The target, ribosomal RNA large subunit methyltransferase H from Alphaproteobacteria, posed a problem of mixed chemistry. At this site, leucine, methionine and aromatic side chains lay beside glutamates and arginines, so a binder had to cover greasy surface without stranding charged groups.

Target sequence: MNITITAVGRMKSRPERILWDEYLRRIKWPVTLHEVEERKALKPKTLIAREAELLSRAIPRGAFVVALDKSGKAFSSRSFAQLFQDWINEKRKYITFVIGGPEGLDNTILSEVDLKLNMGDQTWPHLLVRCMLLEQIYRAQCILTNHPYHR

Starting minibinder, 92 residues: SKEEKRKEIKEIRELLVVLLEEFAKSFGKDDPIRKELAREVDFLKEAIAKGNDESFREVIRRLSKFVDKNYDENFDFIKILLSRLEELLDSS

Folding the sequences together gives this model.
Amino acid sequence: MNITITAVGRMKSRPERILWDEYLRRIKWPVTLHEVEERKALKPKTLIAREAELLSRAIPRGAFVVALDKSGKAFSSRSFAQLFQDWINEKRKYITFVIGGPEGLDNTILSEVDLKLNMGDQTWPHLLVRCMLLEQIYRAQCILTNHPYHR
Amino acid sequence: SKEEKRKEIKEIRELLVVLLEEFAKSFGKDDPIRKELAREVDFLKEAIAKGNDESFREVIRRLSKFVDKNYDENFDFIKILLSRLEELLDSS
């Protein structure tokens, strides 16, 4: 099982990279980050549509696609871990998480994903959302392996 | 380089302020943890204003003690950033 995270925005040398690298080191599944960015100053509706095009081009063919969106389903840490167990049992090659920019994800991409995930109602700084996802993926791994990180 | 380390230290301190303030919001207004987080944010902001390594080593000591005393899922982010901050200060 290969995990791909396709996200709007570049961490570069920002401190969010520190969090990302630490959780990446802890995760045993292969994880690949694809960062996309539209550099033109576009109005929100046009920007969201353009970001959806960039994100879609980075999704591996045949991937199970999970969009992070507030309209999505909320999972407990244990039910989120069960998703990973199900994907392992189904022998899925690619699991792709899609994270939009500050303006969110366009409906065209949301209507085509296999699952919409709600990571909570709080508004987080944008680059932290991917680090929060990676922490939840590590927590799912810990649940599946009975590691004490999850209490 | 020293300039890159100083930039990273500054950015980590700013991220810590953001995280602590956001984490405090997840606790009820009367929760002792929320009040304690607010005090730690004030101390961190004061250390930022002073700008010396000794002030930041004291921030690391205080926050490490706080997160060790009080378990929360989000405090792992704080532990990671404090560890990096200490590493940068020790290498300067």
């Amino acid at each position: 099982m290969n995990i791909t995270i396709t996200a709007v925005g570049r961490m570069k040398s920002r401190p969010e990279r520190i969090l990302w690298d630490e959780y990446l080191r802890r995760i045993k599944w292969p994880v690949t980050l694809h960062e996309v960015e539209e550099r033109k100053a576009l109005k929100p509706k046009t920007l969201i549509a353009r970001e959806a095009e960039l994100l879609s081009r980075a999704i591996p063919r045949g991937a199970f696609v999970v969009a992070l969106d507030k309209s999505g389903k909320a999972f407990s840490s244990r039910s989120f871990a069960q998703l990973f167990q199900d994907w392992i049992n189904e022998k899925r090659k690619y699991i792709t998480f899609v994270i939009g920019g500050p303006e969110g994800l366009d409906n065209t991409i949301l209507s085509e994903v296999d699952l919409k995930l709600n990571m909570g109602d709080q508004t987080w700084p944008h680059l932290l959302v991917r680090c929060m996802l990676l922490e939840q993926i590590y927590r799912a791994q810990c649940i599946l392996t009975n590691h004490p990180y999850h209490r | 380089s020293k300039e890159e380390k100083r930039k990273e230290i500054k950015e980590i301190r700013e991220l810590l302020v953001v995280l602590l303030e956001e984490f405090a919001k997840s606790f009820g207004k009367d929760d002792p943890i929320r009040k304690e987080l607010a005090r730690e944010v004030d101390f961190l902001k004061e250390a930022i204003a002073k700008g010396n390594d000794e002030s930041f080593r004291e921030v690391i000591r205080r926050l490490s003690k706080f997160v060790d005393k009080n378990y929360d899922e989000n405090f792992d982010f704080i532990k990671i950033l404090l560890s990096r901050l200490e590493e940068l200060l020790d290498s300067s």

Every structure and outcome here was computed, with designs ranked on their modelled interfaces and none measured at the bench. The binder began with helix 1 against target P15, I18, W124 and L128, and helix 4 against the target's I18 to R26 stretch, M132 and E135. Replacements always refer to the binder.

The first candidate, L15N, changed a helix 1 leucine that rested on target P15 and L128. It ranked far worse. No reliable complex emerged, probably because a polar amide paid to shed its water and found little to hydrogen-bond with on that nonpolar patch.

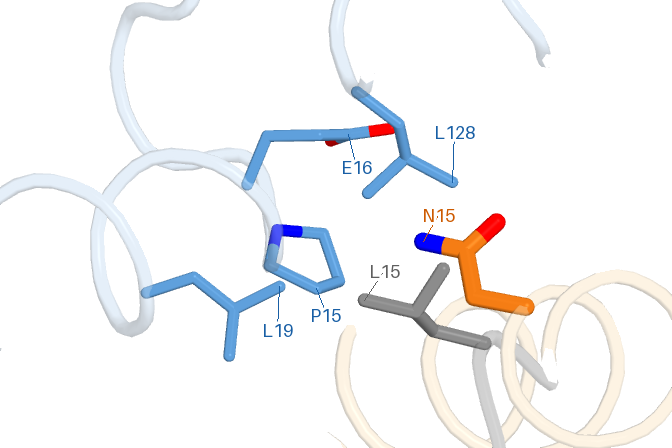
L15N near target P15, E16, L19 and L128, with the old side chain gray, the new one orange and the target blue. Dashes in these pictures mark polar contacts in a single prediction; a bond that most other predictions lack is treated as absent in the text.

L89I altered a helix 4 residue with no consistent target contact. The ranking held level. Isoleucine also stayed clear of the target, and small contact gains elsewhere brought no advantage.

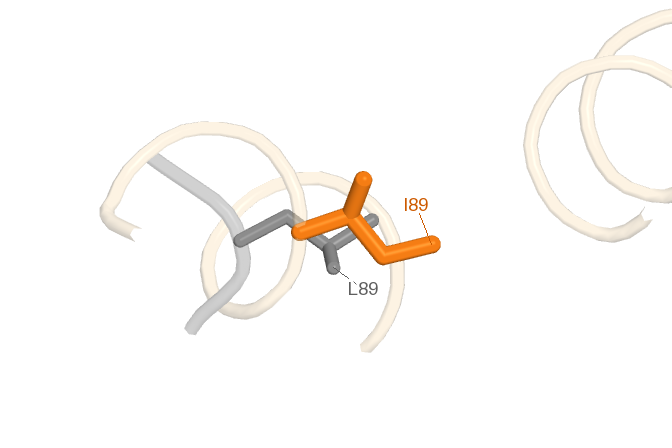
L89I, with no target residue near enough to draw.

Y71R, E73K and D76I came together. In the binder's loop, Y71 lay against target R151 and E73 grazed R139, while D76 on helix 4 hydrogen-bonded to target Y23 and paired with R26. The result was a predicted loss. Neither new loop residue held the target, and I76 kept only nonpolar contact with Y23. Making the binder more positive near several arginines may have hurt, though no replacement could be blamed alone.

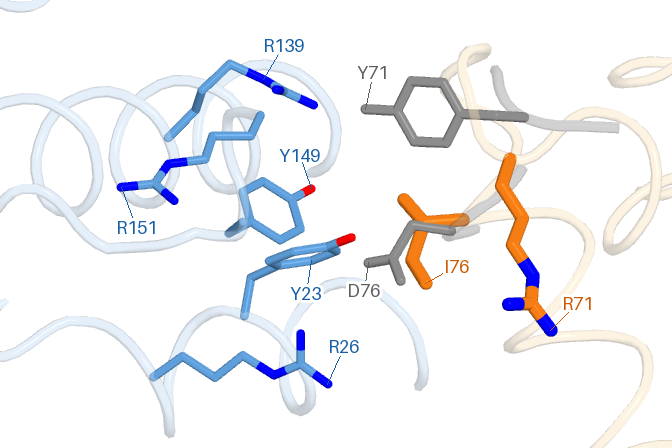
D76I and Y71R with target Y23, R26, R139, Y149 and R151.

The next candidate combined E11S, L19I and R84E, at positions touching target P15, L128 and I18, respectively. It ranked better and became the running best. Each new residue kept the same partner, and binder V18 gained contact with target P125. These contacts did little to explain the gain or apportion it.

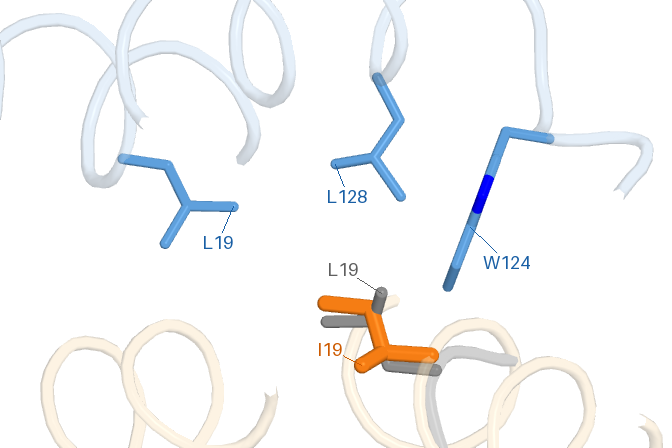
L19I beside target L19, W124 and L128.

E22L, Y71L and L81Q followed. Binder E22 had leaned on target W124 and made a backbone hydrogen bond with Q122, Y71 had brushed R151, and L81 had covered target I18 and L19. A large predicted loss resulted, with no dependable placement of the binder. Glutamine on a hydrophobic patch was a plausible cause, but the other replacements may have contributed.

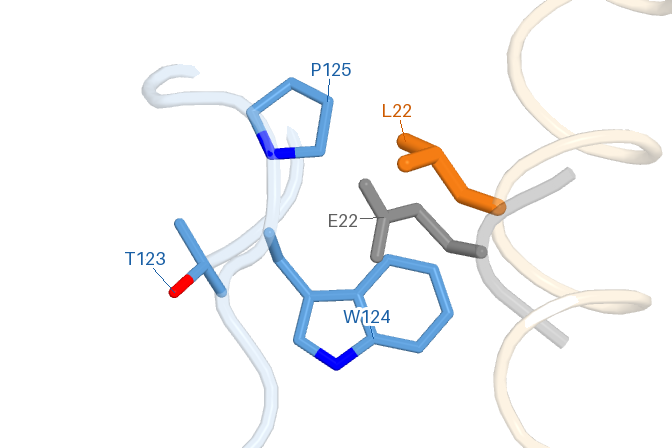
E22L near target T123, W124 and P125, with the variant overlaid on the earlier pose.

F23H, F77H and I80V changed a set of hydrophobic contacts. Binder F23 met target W124, F77 nestled among target L19, Y23, L128, C131, M132 and E135, and I80 lay on target L19, E22 and Y23. This candidate ranked far worse and could not be docked convincingly. The polar histidine at the enclosed position 77 seemed the likeliest problem, although it was not tested alone.

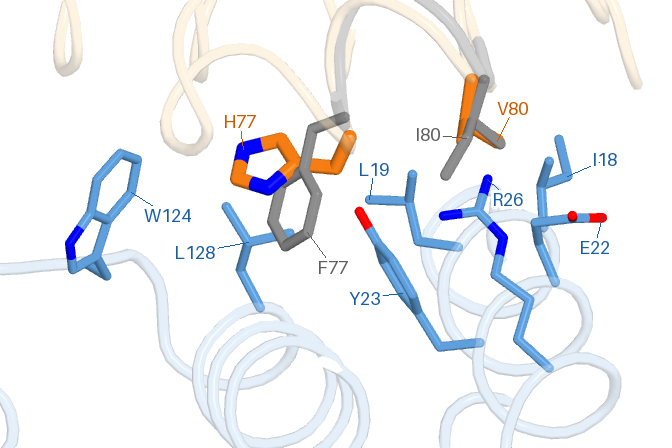
F77H and I80V overlaid on the earlier pose, with target I18, L19, E22, Y23, R26, W124 and L128.

E84D shortened the glutamate lying against target I18. It ranked worse. The binder shifted, and D84 bonded to target Y23 and R26, while binder D76 lost its hydrogen bond to Y23 and E73 lost its salt bridge to R139. The aspartate apparently found new partners at the expense of a better overall arrangement.

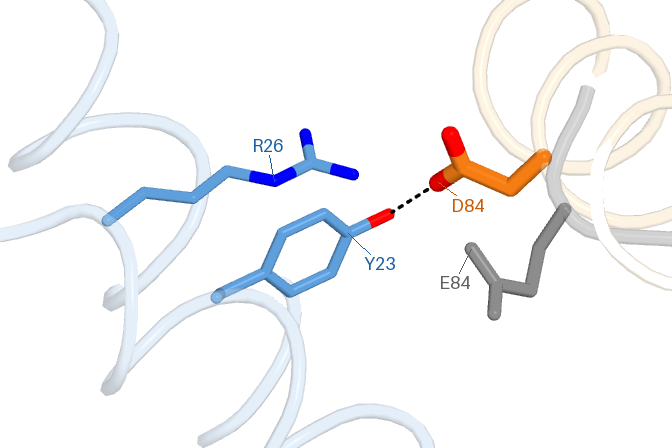
E84D with target Y23 and R26, the old binder overlaid on the new pose.

L44T changed a helix 2 residue that made no regular contact with the target. It brought a predicted gain and was carried forward. Threonine also stayed off the interface, but binder E73 acquired a backbone hydrogen bond with target R139. Any effect was presumably indirect, perhaps through the packing of the binder's helices.

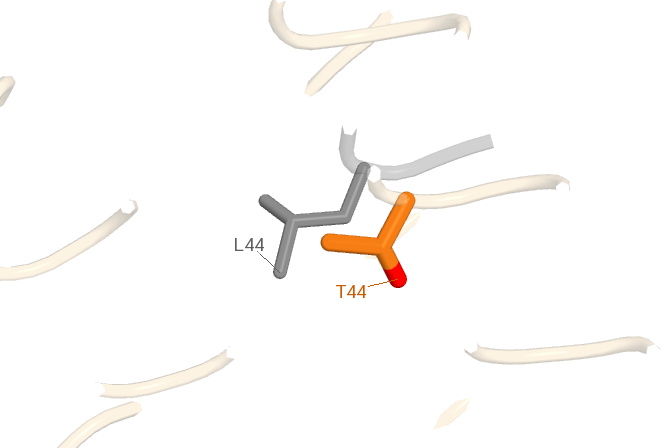
L44T, with no target residue within drawing range.

Y71F, E73D and F77K were then combined. Binder Y71 hydrogen-bonded to the backbone of target Y149, E73 engaged R139, and F77 filled the hollow around target L19, Y23 and M132. The predicted loss was large, leaving no trustworthy pose. Burying lysine in place of the ring was probably costly even with target E135 nearby, and removing the tyrosine hydroxyl could have added to it.

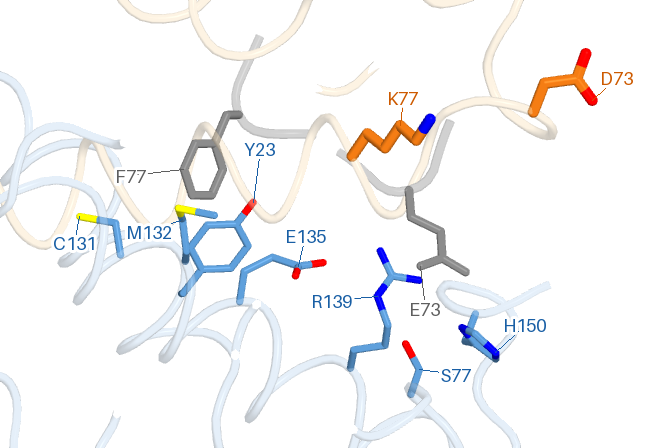
F77K and E73D overlaid on the earlier pose, with target Y23, S77, C131, M132, E135, R139 and H150.

L15N returned alongside F23Y and E73L. The leucine touched target P15, E16 and L128, the phenylalanine W124, and the glutamate R139. This combination ranked far worse, with the binder's position unresolved. Because L15N had done as much alone, little could be learned about its companions.

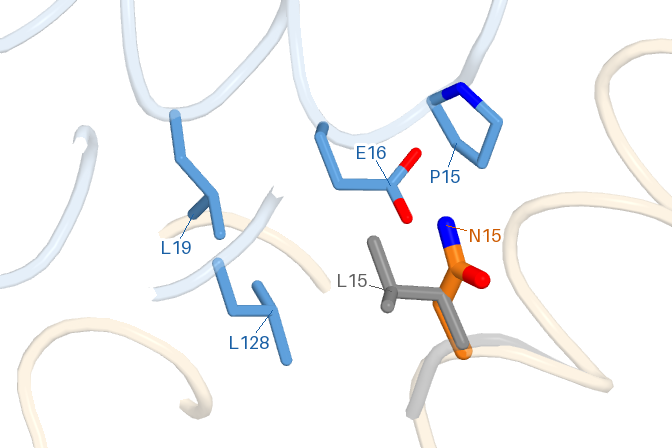
L15N overlaid on the earlier pose, near target P15, E16, L19 and L128.

S11D, E22K and L81I replaced residues in contact with target P15, W124 and L19, respectively. The prediction was essentially unchanged, and the running best stayed. All kept their partners, and K22 added hydrogen bonds involving its own or the target's backbone at Q122 and T123. Lysine's long stem probably covered the tryptophan much as glutamate's had, while isoleucine kept position 81 hydrophobic.

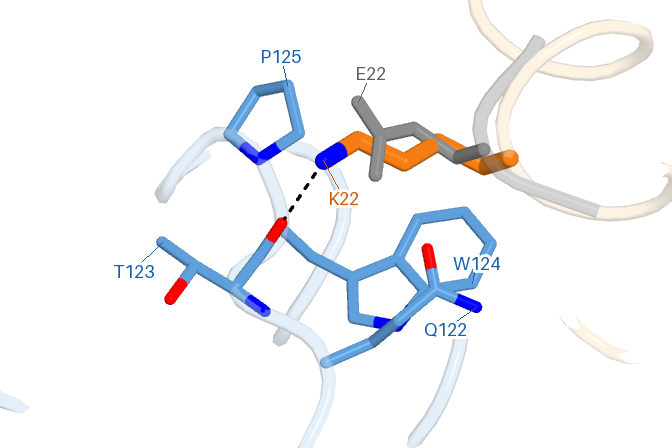
E22K beside target Q122, T123, W124 and P125.

D31N removed a charge from a binder loop residue that did not engage the target. It made no appreciable difference to the ranking. Asparagine likewise found no partner.

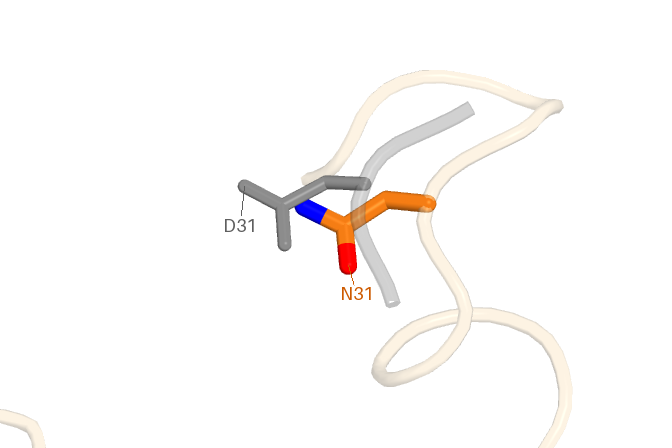
D31N, with no target residue close enough to show.

In another candidate, I12V trimmed the residue on target I18, while E22Y and F23V changed the pair on W124. It ranked far worse. Both valines lost hold of the target, the new tyrosine lay on W124 and P125, and the binder shifted, taking its L15 off target L128. Shorter side chains and a new ring may together have pulled helix 1 out of register.

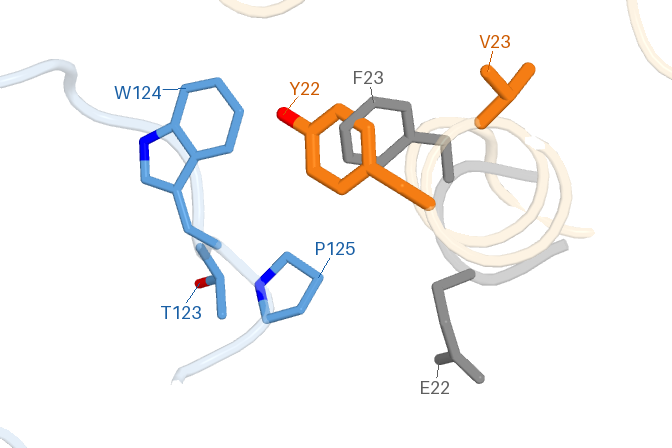
E22Y and F23V with target T123, W124 and P125, the old binder overlaid on the new pose.

S11E, F23A and D76E came next. Binder S11 touched target P15, F23 touched W124, and D76 bonded to Y23 and R26 while resting on Y149. The candidate tied with the running best, roughly, and was not kept. E11 still met P15, A23 only skimmed W124, and E76 retained just Y149. Neither the binder's ring at 23 nor the salt bridge from 76 therefore seemed indispensable, at least in this combination.

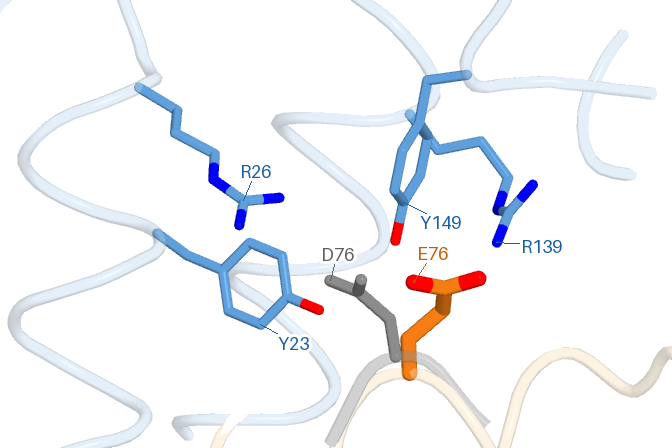
D76E with target Y23, R26, R139 and Y149.

S11R, F23W and L81F enlarged the residues facing target P15, W124 and L19, respectively. A large predicted loss followed, and the model settled on no credible complex. Crowding was a reasonable suspicion, since smaller side chains had been tolerated at each position, but the culprit was not isolated.

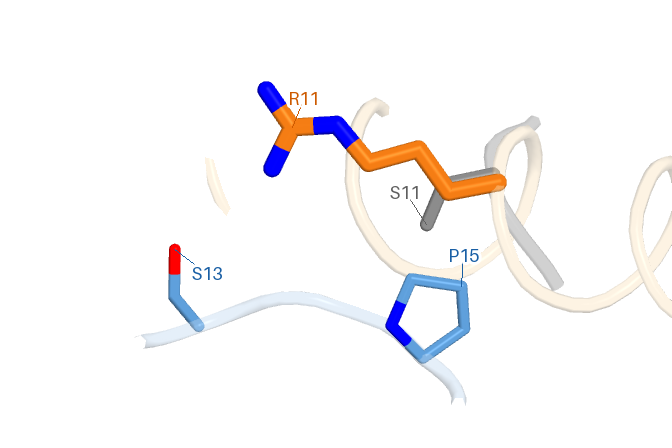
S11R near target S13 and P15.

V18T added a hydroxyl to a helix 1 residue in light contact with target P125 and L128. The ranking scarcely moved. Threonine still brushed P125, suggesting that this rim position, unlike binder position 15, could accept polarity.

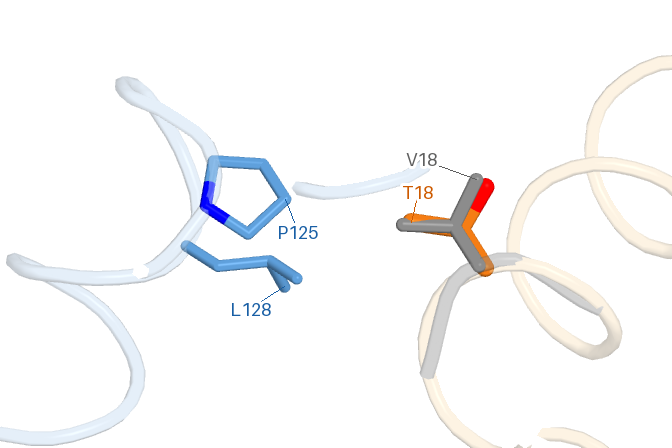
V18T beside target P125 and L128.

E73Q neutralized the loop glutamate that lay against target R139 and shared a backbone hydrogen bond with it. It ranked better and became the running best. Glutamine made no lasting target contact, but binder N74 gained a hydrogen bond to target E135, and binder E22 and S26 gained bonds to Q122. Releasing position 73 may have let its neighbour settle, with lost charge near E135 also helping.

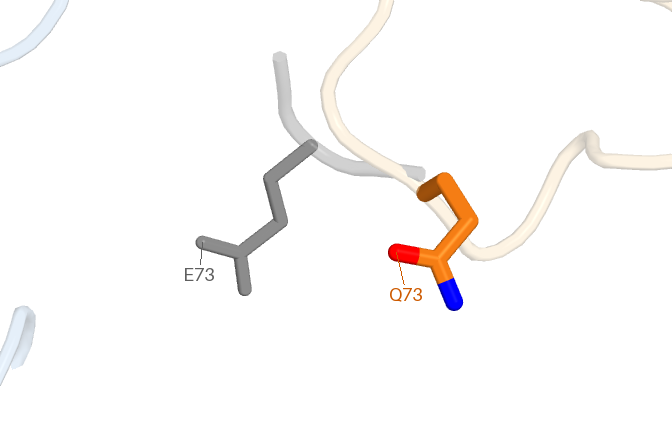
E73Q with the old binder overlaid on the new pose and no target residue near enough to draw.

That design was the overall best. It carried E11S, L19I, L44T, E73Q and R84E, ranked far better than the start, and had a confidently predicted interface.

Final sequence: SKEEKRKEIKSIRELLVVILEEFAKSFGKDDPIRKELAREVDFTKEAIAKGNDESFREVIRRLSKFVDKNYDQNFDFIKILLSELEELLDSS

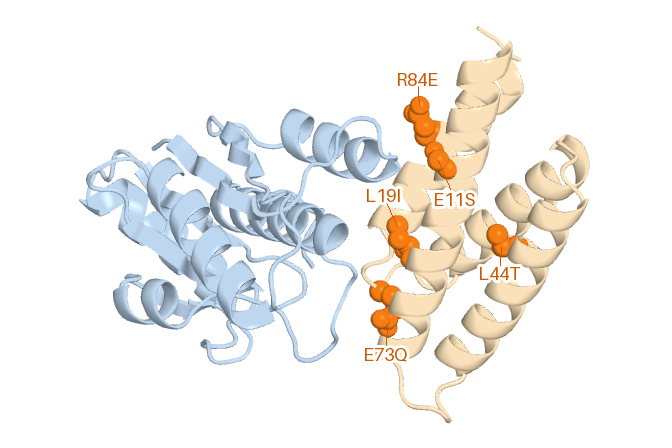
The final complex, with the target pale blue, the binder pale orange and side chains differing from the start as orange spheres.

The predictions favored a closely fitted hydrophobic centre. The clearest case was binder L15 on target P15 and L128. Less direct evidence, from combined replacements, supported phenylalanine at binder 77 among target L19, Y23 and M132, and leucine or isoleucine at 81 on target L19. Binder isoleucines at 12, 19 and 80 completed that surface.

Around the rim, the preferred model had binder E22 and S26 bonded to target Q122, N74 to E135 and R139, and D76 to Y23 and R26. Glutamate outranked aspartate at binder 84, glutamine outranked glutamate at 73, and threonine outranked leucine at 44, away from the interface, while positions 11, 18, 22 and 23 allowed some variation. The predictions argued against polar side chains at binder 15, 77 and 81, against enlarging several contact residues at once, and against accepting a new salt bridge that displaced the rest of the interface.